Mutating a nanobody against an EthD domain-containing protein

The target was an EthD domain-containing protein from Actinomycetota.

Target sequence: MFKAVVLWERAPDADWYARHTELCKQVPGVTFRAGRILGSPAGKPDREQYAEFEFADRESFDRGMSSMEMGAAVEDGQTQGIPFHVYFVEVA

Starting nanobody, numbered sequentially along the chain: QVQLQESGGGLVQAGGSLRLSCAASGSLNDYSVMGWYRQAPGKQRELLASISSSDVTGYADSVKDRFTISRDNAKNTVYLQINSLKPEDTAVYYCNSIDTDENGLLKFYWGQGTQVTVSS

The two are predicted to dock like this:
């Protein structure tokens, strides 16, 4: 199982983010999940919004990451001026 | 830092073809995605084609029968073959790379663009 994990430095506007996630769900082969980061035992977190794009295998991950729908979602995400960090994960 | 340089644009008759090239300098991550965009006057920039580091491709429906993206990783170069050109394809064509820095921050790298003009 493969994921693109997205961590936003600040939470985007909630109404905007709801519309943004509709683009994210259009990515072929994806199971998309998102949520607010509630906190950290270490103190105030430096990331406030979580998202993940989950794919069943490497082939579906590569297809999702190169899709037009992923390109649209990333471009839409850039419109808010909030930095977000992306990590690619293979789940053991 | 990644720098991108497009070439291969120009003036062409309708029905003609061009091959656009995008040379990348610097180091790309193993998971970088490269793509081609265009922007016509008065229009928003649109994604045309993308290619993963594993040569998996994606195309916009409007161009999938006429455009072909390819990648030569040994030369750090991405190509866009554009066939059966129409006046509506007139635009500045941009190469792009989507990559992350050492902290995972998403970065877009853009070339300067190359003009494609299709005469009827």
């Amino acid at each position: 199982m493969f994921k693109a994990v997205v961590l936003w430095e600040r939470a985007p506007d909630a109404d905007w983010y709801a519309r943004h996630t509709e683009l994210c769900k259009q990515v072929p082969g994806v199971t998309f999940r998102a949520g607010r980061i509630l906190g950290s035992p270490a103190g105030k977190p430096d990331r406030e919004q979580y998202a993940e794009f989950e794919f069943a295998d490497r082939e579906s991950f590569d297809r999702g990451m190169s899709s037009m729908e992923m390109g649209a979602a990333v471009e839409d995400g850039q419109t808010q001026g909030i930095p977000f960090h992306v990590y690619f994960v293979e789940v053991a | 830092q990644v720098q991108l340089q497009e070439s291969g644009g120009g003036l062409v008759q309708a029905g003609g073809s061009l091959r656009l090239s995008c040379a990348a300098s610097g180091s790309l991550n193993d998971y970088s995605v490269m793509g081609w965009y265009r922007q016509a006057p008065g229009k928003q920039r649109e994604l045309l084609a993308s290619i993963s580091s594993s040569d998996v491709t994606g195309y916009a429906d409007s161009v999938k029968d006429r455009f072909t993206i390819s990648r030569d990783n040994a030369k750090n170069t991405v190509y866009l073959q554009i066939n059966s050109l129409k006046p509506e394809d007139t635009a500045v064509y941009y190469c792009n790379s989507i990559d992350t820095d050492e902290n995972g921050l998403l970065k877009f790298y853009w070339g300067q663009g190359t003009q494609v003009t299709v005469s009827s």

All structures and effects on binding described here came from a predictive model, not from experiments.

The first round put glutamine in place of the nanobody's Ser52, in CDR2, and isoleucine in place of Thr100, in CDR3. The calculation strongly disfavored the pair, so the starting design remained the parent. Ser52 had only grazed the target's Ser66, and Thr100 its Val86. The mutant could not be placed reliably on the target, and neither mutation could be singled out as the cause.

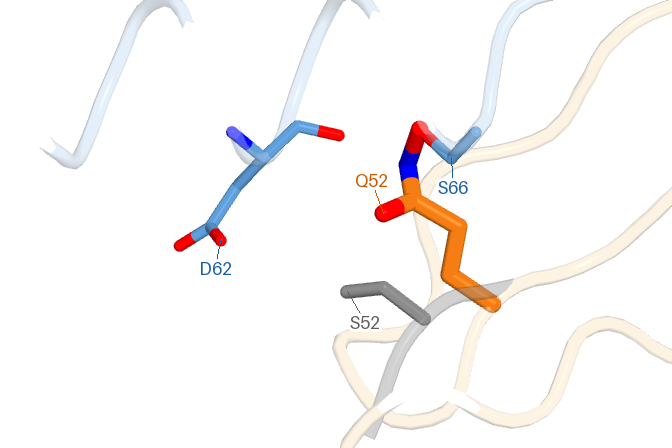
Glutamine in place of Ser52 near target Asp62 and Ser66, with the old side chain gray, the new one orange and target residues blue. Dashes in these pictures mark polar contacts in a single prediction; a bond that most other predictions lack is treated as absent in the text.

Threonine in place of Val56, in CDR2, left the calculation indifferent, and the parent was kept. The two side chains have nearly the same shape, and both rested against Asp62 and Arg63 on a target helix while the backbone hydrogen-bonded to the target's Ser66. Nearby, the nanobody's Ser54 lost its hydrogen bond to target Arg58 without evident cost.

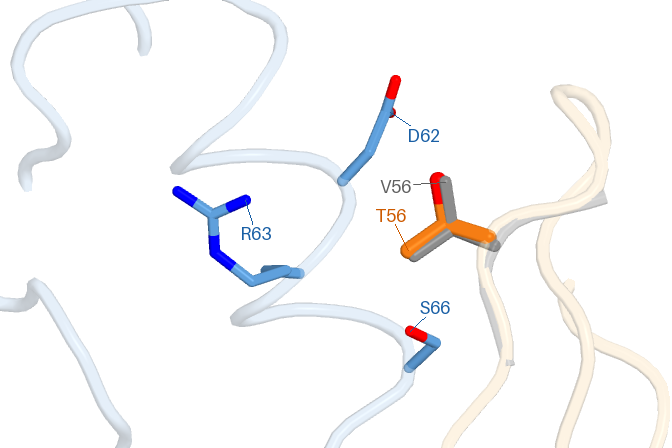
Threonine in place of Val56, with target Asp62, Arg63 and Ser66.

Next came histidine in place of Asn103, in CDR3, which was neither favored nor disfavored and was not retained. Asparagine had made a backbone hydrogen bond to His85 on a target strand. Histidine kept it and added another to the target's Tyr87, but the extra bond brought no predicted gain.

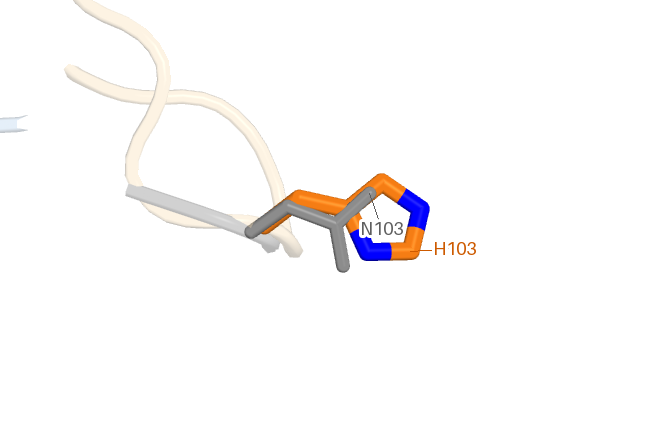
Histidine in place of Asn103.

The fourth round combined phenylalanine in place of Tyr31, in CDR1, with leucine in place of Phe108, in CDR3. This design was favored by the calculation and became the parent. Tyr31 had lain against the target's Phe88, whereas phenylalanine also reached Phe61 and Arg58. Removing the hydroxyl may have let the ring settle better among these aromatic neighbors. The smaller Leu108 kept contact with Val74 and Gln78 on a target helix but gave up Glu75. The credit could not be divided between the mutations.

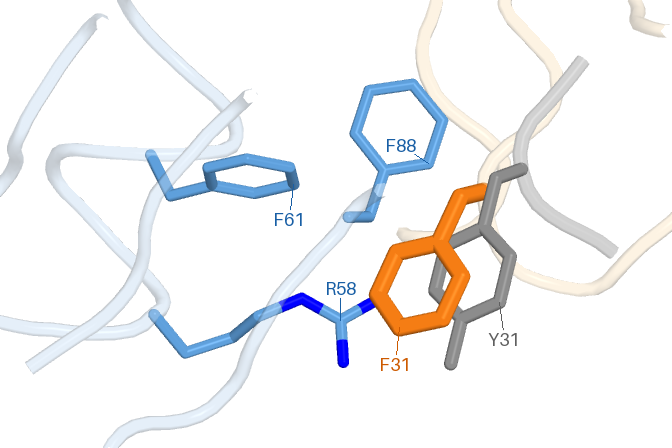
Phenylalanine in place of Tyr31, with target Arg58, Phe61 and Phe88.

With isoleucine in place of Gly104, in CDR3, the design was disfavored, and the parent stood. Glycine had formed a hydrogen bond from its backbone to that of the target's Val86, as neighboring strands do. The mutant gave no dependable binding geometry. A bulky side chain branching close to the backbone may have been hard to fit into this pairing.

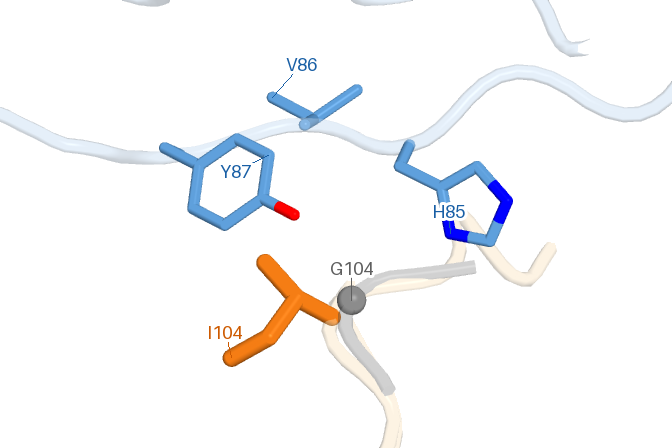
Isoleucine in place of Gly104, with target His85, Val86 and Tyr87.

Round six introduced arginine in place of Ser54 and threonine in place of Val56, both in CDR2. The calculation favored the result, and both were carried forward. Ser54 had hydrogen-bonded to the target's Arg58 and Asp62. Arginine lay against both and formed a salt bridge with Asp62, which apparently outweighed the nearby positive charge of Arg58. Thr56 reproduced valine's contacts, while the nanobody's Ser50 lost a hydrogen bond to the backbone of target Ser66. Since Thr56 alone had been neutral in an earlier parent, arginine was the likelier source of the gain.

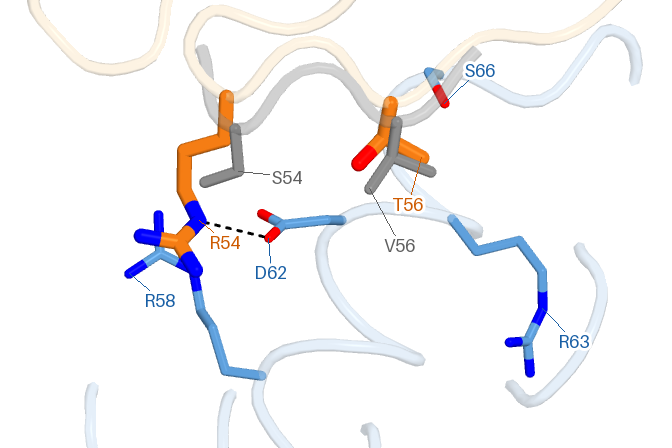
Arginine in place of Ser54 and threonine in place of Val56, with target Arg58, Asp62, Arg63 and Ser66.

Methionine in place of Phe31, together with tyrosine in place of Leu105 in CDR3, was heavily disfavored and discarded. Methionine still touched the target's Phe61 and Phe88, as well as Arg58. Tyrosine stayed against the target's His85 and hydrogen-bonded to Glu9, but lost leucine's contact with Pro83 and its backbone bond to His85. The nanobody's Ile98 also left target Val74, and Asn103 lost a backbone bond to target Tyr87. These losses suggested a disturbed CDR3, though either mutation could have been responsible.

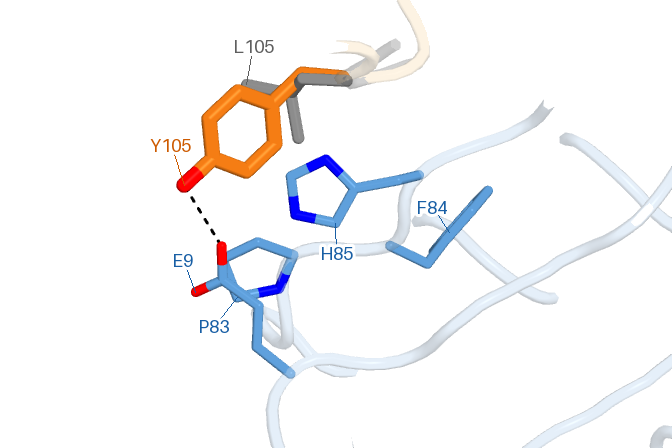
Tyrosine in place of Leu105, with target Glu9, Pro83, Phe84 and His85.

The eighth round tested isoleucine in place of Phe31 on its own. It too was strongly disfavored, and the parent was unchanged. Isoleucine touched the same target residues, Phe61 and Phe88, and the only contact lost was that of the nanobody's Ile98 with target Val74. The contacts hardly explained so large an effect. Perhaps a flat ring fitted between the target's phenylalanines in a way that a branched chain could not.

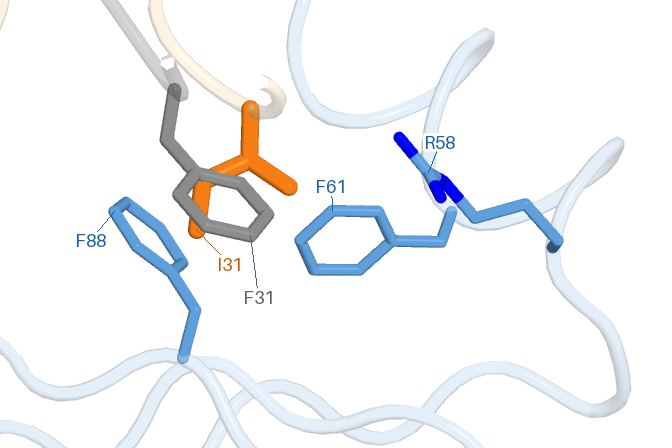
Isoleucine in place of Phe31, with target Arg58, Phe61 and Phe88.

Glutamate in place of Leu106, in CDR3, was sharply disfavored and set aside. Leucine had nestled among the target's Val74, Phe84 and Val86. Glutamate kept the backbone pairing with Phe84 but no longer reached Val74, and it brought a charge into hydrophobic surroundings, probably at a high cost in lost hydration. In the nanobody framework, Tyr37 also lost its hydrogen bond and packing with target Glu75.

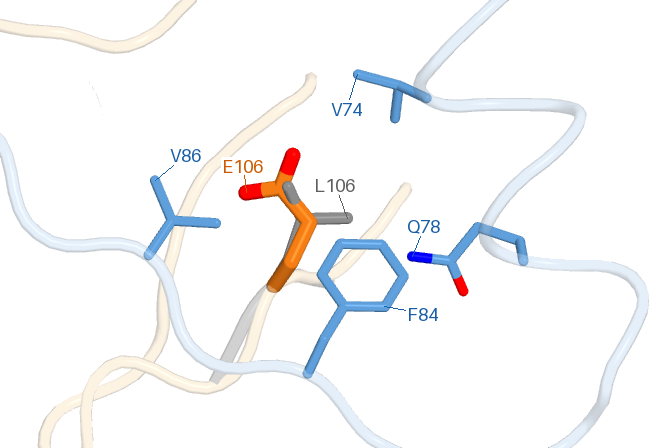
Glutamate in place of Leu106, with target Val74, Gln78, Phe84 and Val86.

Round ten placed lysine at the nanobody's Arg54 and serine at its Leu108. The calculation disfavored them, and neither was kept. Lysine remained close to the like charge of target Arg58 but made no salt bridge with Asp62, so positive charge alone did not reproduce arginine's role. Serine exchanged leucine's packing against target Gln78 for a hydrogen bond, and the nanobody's Tyr37 again parted from target Glu75. The missing salt bridge was a plausible cause, but was not isolated.

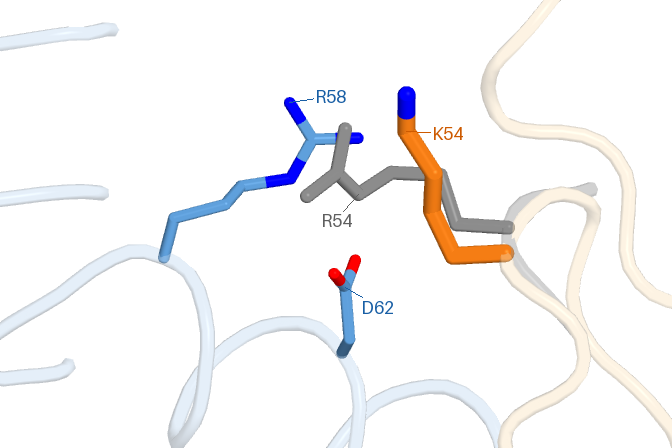
Lysine in place of Arg54, with target Arg58 and Asp62.

Phenylalanine in place of Arg54, paired with valine in place of Leu108, was also disfavored, leaving the parent as it was. The ring leaned on the target's Arg58 but offered nothing to Asp62, while valine preserved the contact with target Gln78. Some packing was lost elsewhere, including that of the nanobody's Val33 against target Met65. Both replacements for Arg54 had thus removed the salt bridge, which supported its importance without proving it.

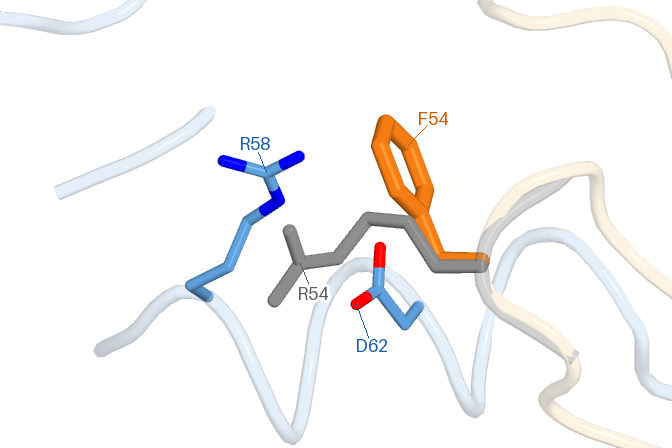
Phenylalanine in place of Arg54, with target Arg58 and Asp62.

The twelfth round put valine in place of Thr57, in CDR2, and aspartate in place of Gly104. The calculation showed no real preference, so the parent stayed. Residue 57 merely brushed the target's Ser66 in both forms. Aspartate kept the backbone pairing with target Val86 and added contact with Tyr87, while the nanobody's Asn103 and Leu105 each lost a backbone hydrogen bond. Position 104 could therefore accept a side chain, and the earlier trouble probably reflected isoleucine's particular shape or chemistry.

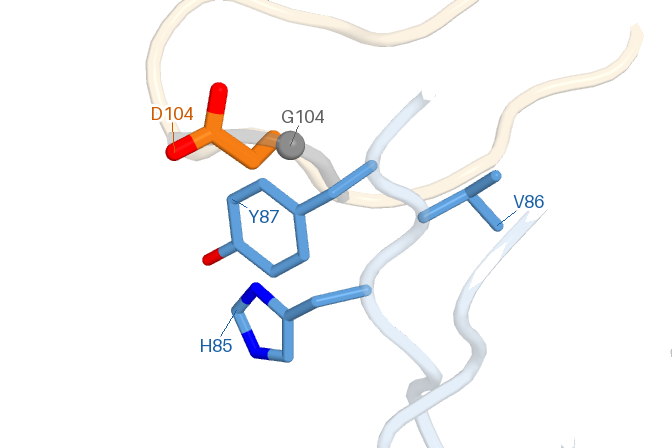
Aspartate in place of Gly104, with target His85, Val86 and Tyr87.

Glutamate in place of the nanobody's Gly58, in CDR2, was strongly disfavored and dropped. Glycine had sat just within reach of the target's Ser66 and Met68. Glutamate pressed against Ser66, and the nanobody's Thr56 lost its backbone bond to that residue, although Ser50 regained one. A long acidic side chain without a charged partner seemed a poor fit here.

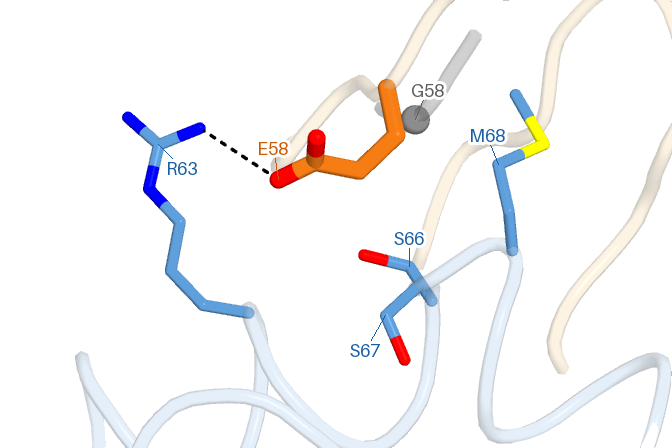
Glutamate in place of Gly58, with target Arg63, Ser66, Ser67 and Met68.

Alanine in place of Gly58, with methionine in place of Leu108, came out level with the parent and was not adopted. Alanine's methyl group fitted against the target's Ser67 and Met68, and methionine reached Val74 as well as Gln78. The nanobody's Thr56 again lost its bond to target Ser66, so that loss alone was unlikely to explain the glutamate result. Size or charge was the better explanation.

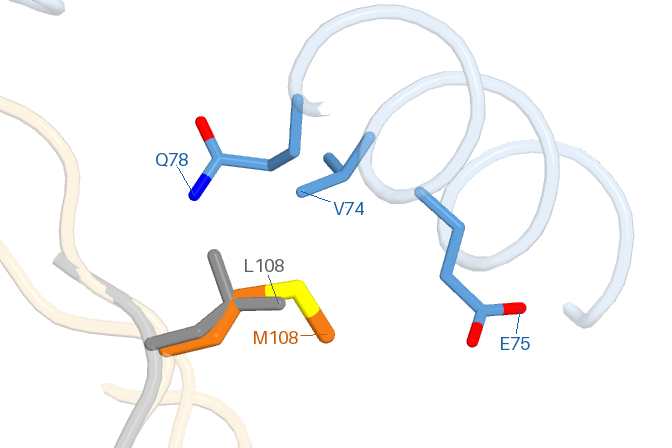
Methionine in place of Leu108, with target Val74, Glu75 and Gln78.

Round fifteen brought tryptophan in place of Thr57 and alanine in place of Leu108. The pair was neither favored nor disfavored, and the parent was retained. Trp57 gained a backbone hydrogen bond to target Ser66, and its neighbor Thr56 added bonds to target Asp62 and Ser66. Alanine scarcely reached target Gln78, and the nanobody's Tyr37 lost its hold on Glu75. Either gains offset losses or neither position mattered much.

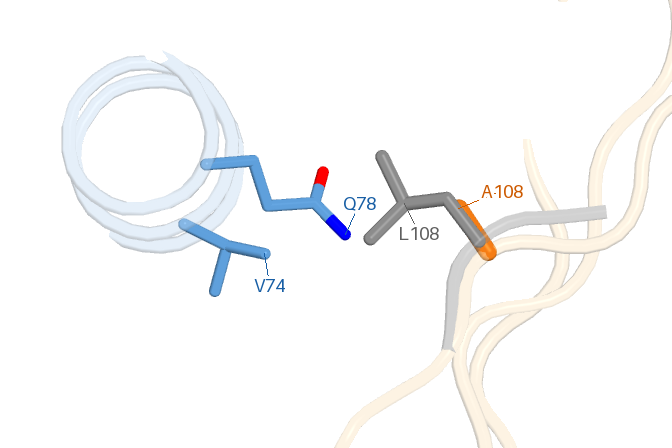
Alanine in place of Leu108, with target Val74 and Gln78.

Asparagine in place of Ser52 was strongly favored by the calculation, and this design became the parent. Where serine had only skimmed the target's Ser66, asparagine hydrogen-bonded to Asp62, the partner of the nanobody's Arg54. Its amide apparently had the right reach for that carboxylate, and the gain came despite lost packing of the nanobody's Val33 and Ser50 against target Met65 and Ser66. Glutamine may have been too long, although it had been tried in a different parent and with a second mutation.

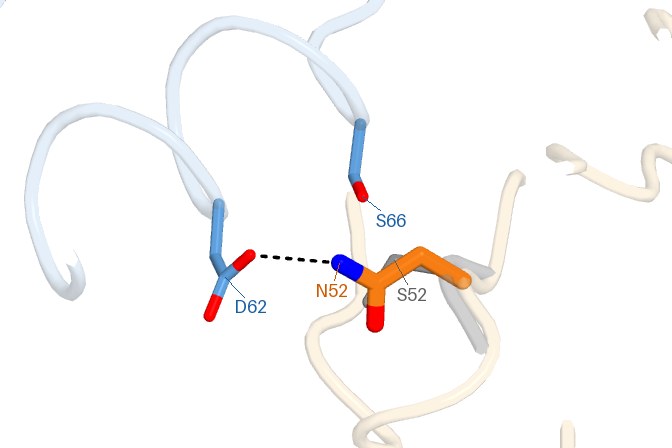
Asparagine in place of Ser52, with target Asp62 and Ser66.

Lysine in place of Asn52, combined with asparagine in place of Leu106, was heavily disfavored and not kept. The model found no trustworthy arrangement for the complex. The mutations replaced both the amide that had bonded to target Asp62 and the hydrophobic side chain that had covered target Phe84 and Val86, and either change might have sufficed.

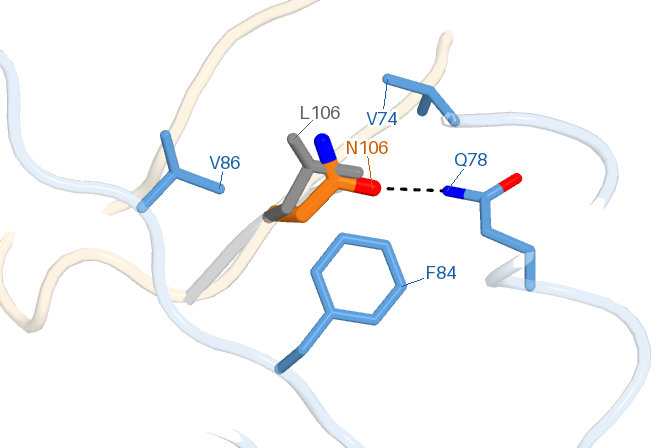
Asparagine in place of Leu106, with target Val74, Gln78, Phe84 and Val86.

The best design overall came from round sixteen and carried Phe31, Asn52, Arg54, Thr56 and Leu108. It had a confidently modelled interface and was strongly favored over the start.

Final sequence: QVQLQESGGGLVQAGGSLRLSCAASGSLNDFSVMGWYRQAPGKQRELLASINSRDTTGYADSVKDRFTISRDNAKNTVYLQINSLKPEDTAVYYCNSIDTDENGLLKLYWGQGTQVTVSS

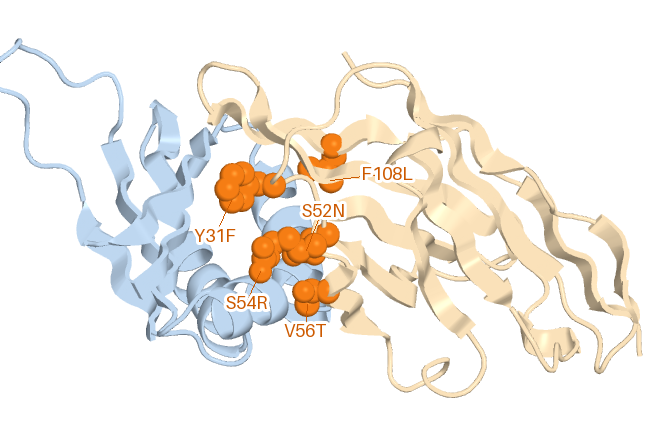
The whole final complex, with the target pale blue, the nanobody pale orange and side chains that differ from the start as orange spheres.

Taken together, the predictions favored a binder that engaged three parts of this target. At the helical Asp62, they favored hydrogen bond donors of suitable reach, most clearly asparagine at nanobody position 52 and probably arginine at 54, with valine or threonine at 56 alongside. At the target's Phe61 and Phe88, they favored an aromatic ring at position 31. Along the target strand from Phe84 to Tyr87, they favored backbone hydrogen bonds from CDR3 residues 103 to 106, with a hydrophobic leucine at 106 and probably at 105. Nanobody Tyr37, Leu47 and Ile98 added contacts with target Glu75, Met68 and Val74 but were never varied, while positions 57, 103 and 108 appeared tolerant.

The predictions argued against isoleucine at nanobody positions 31 and 104 and glutamate at 58 and 106. Less certainly, since these were tested only in pairs, they also argued against longer side chains at 52 and against giving up the salt bridge at 54.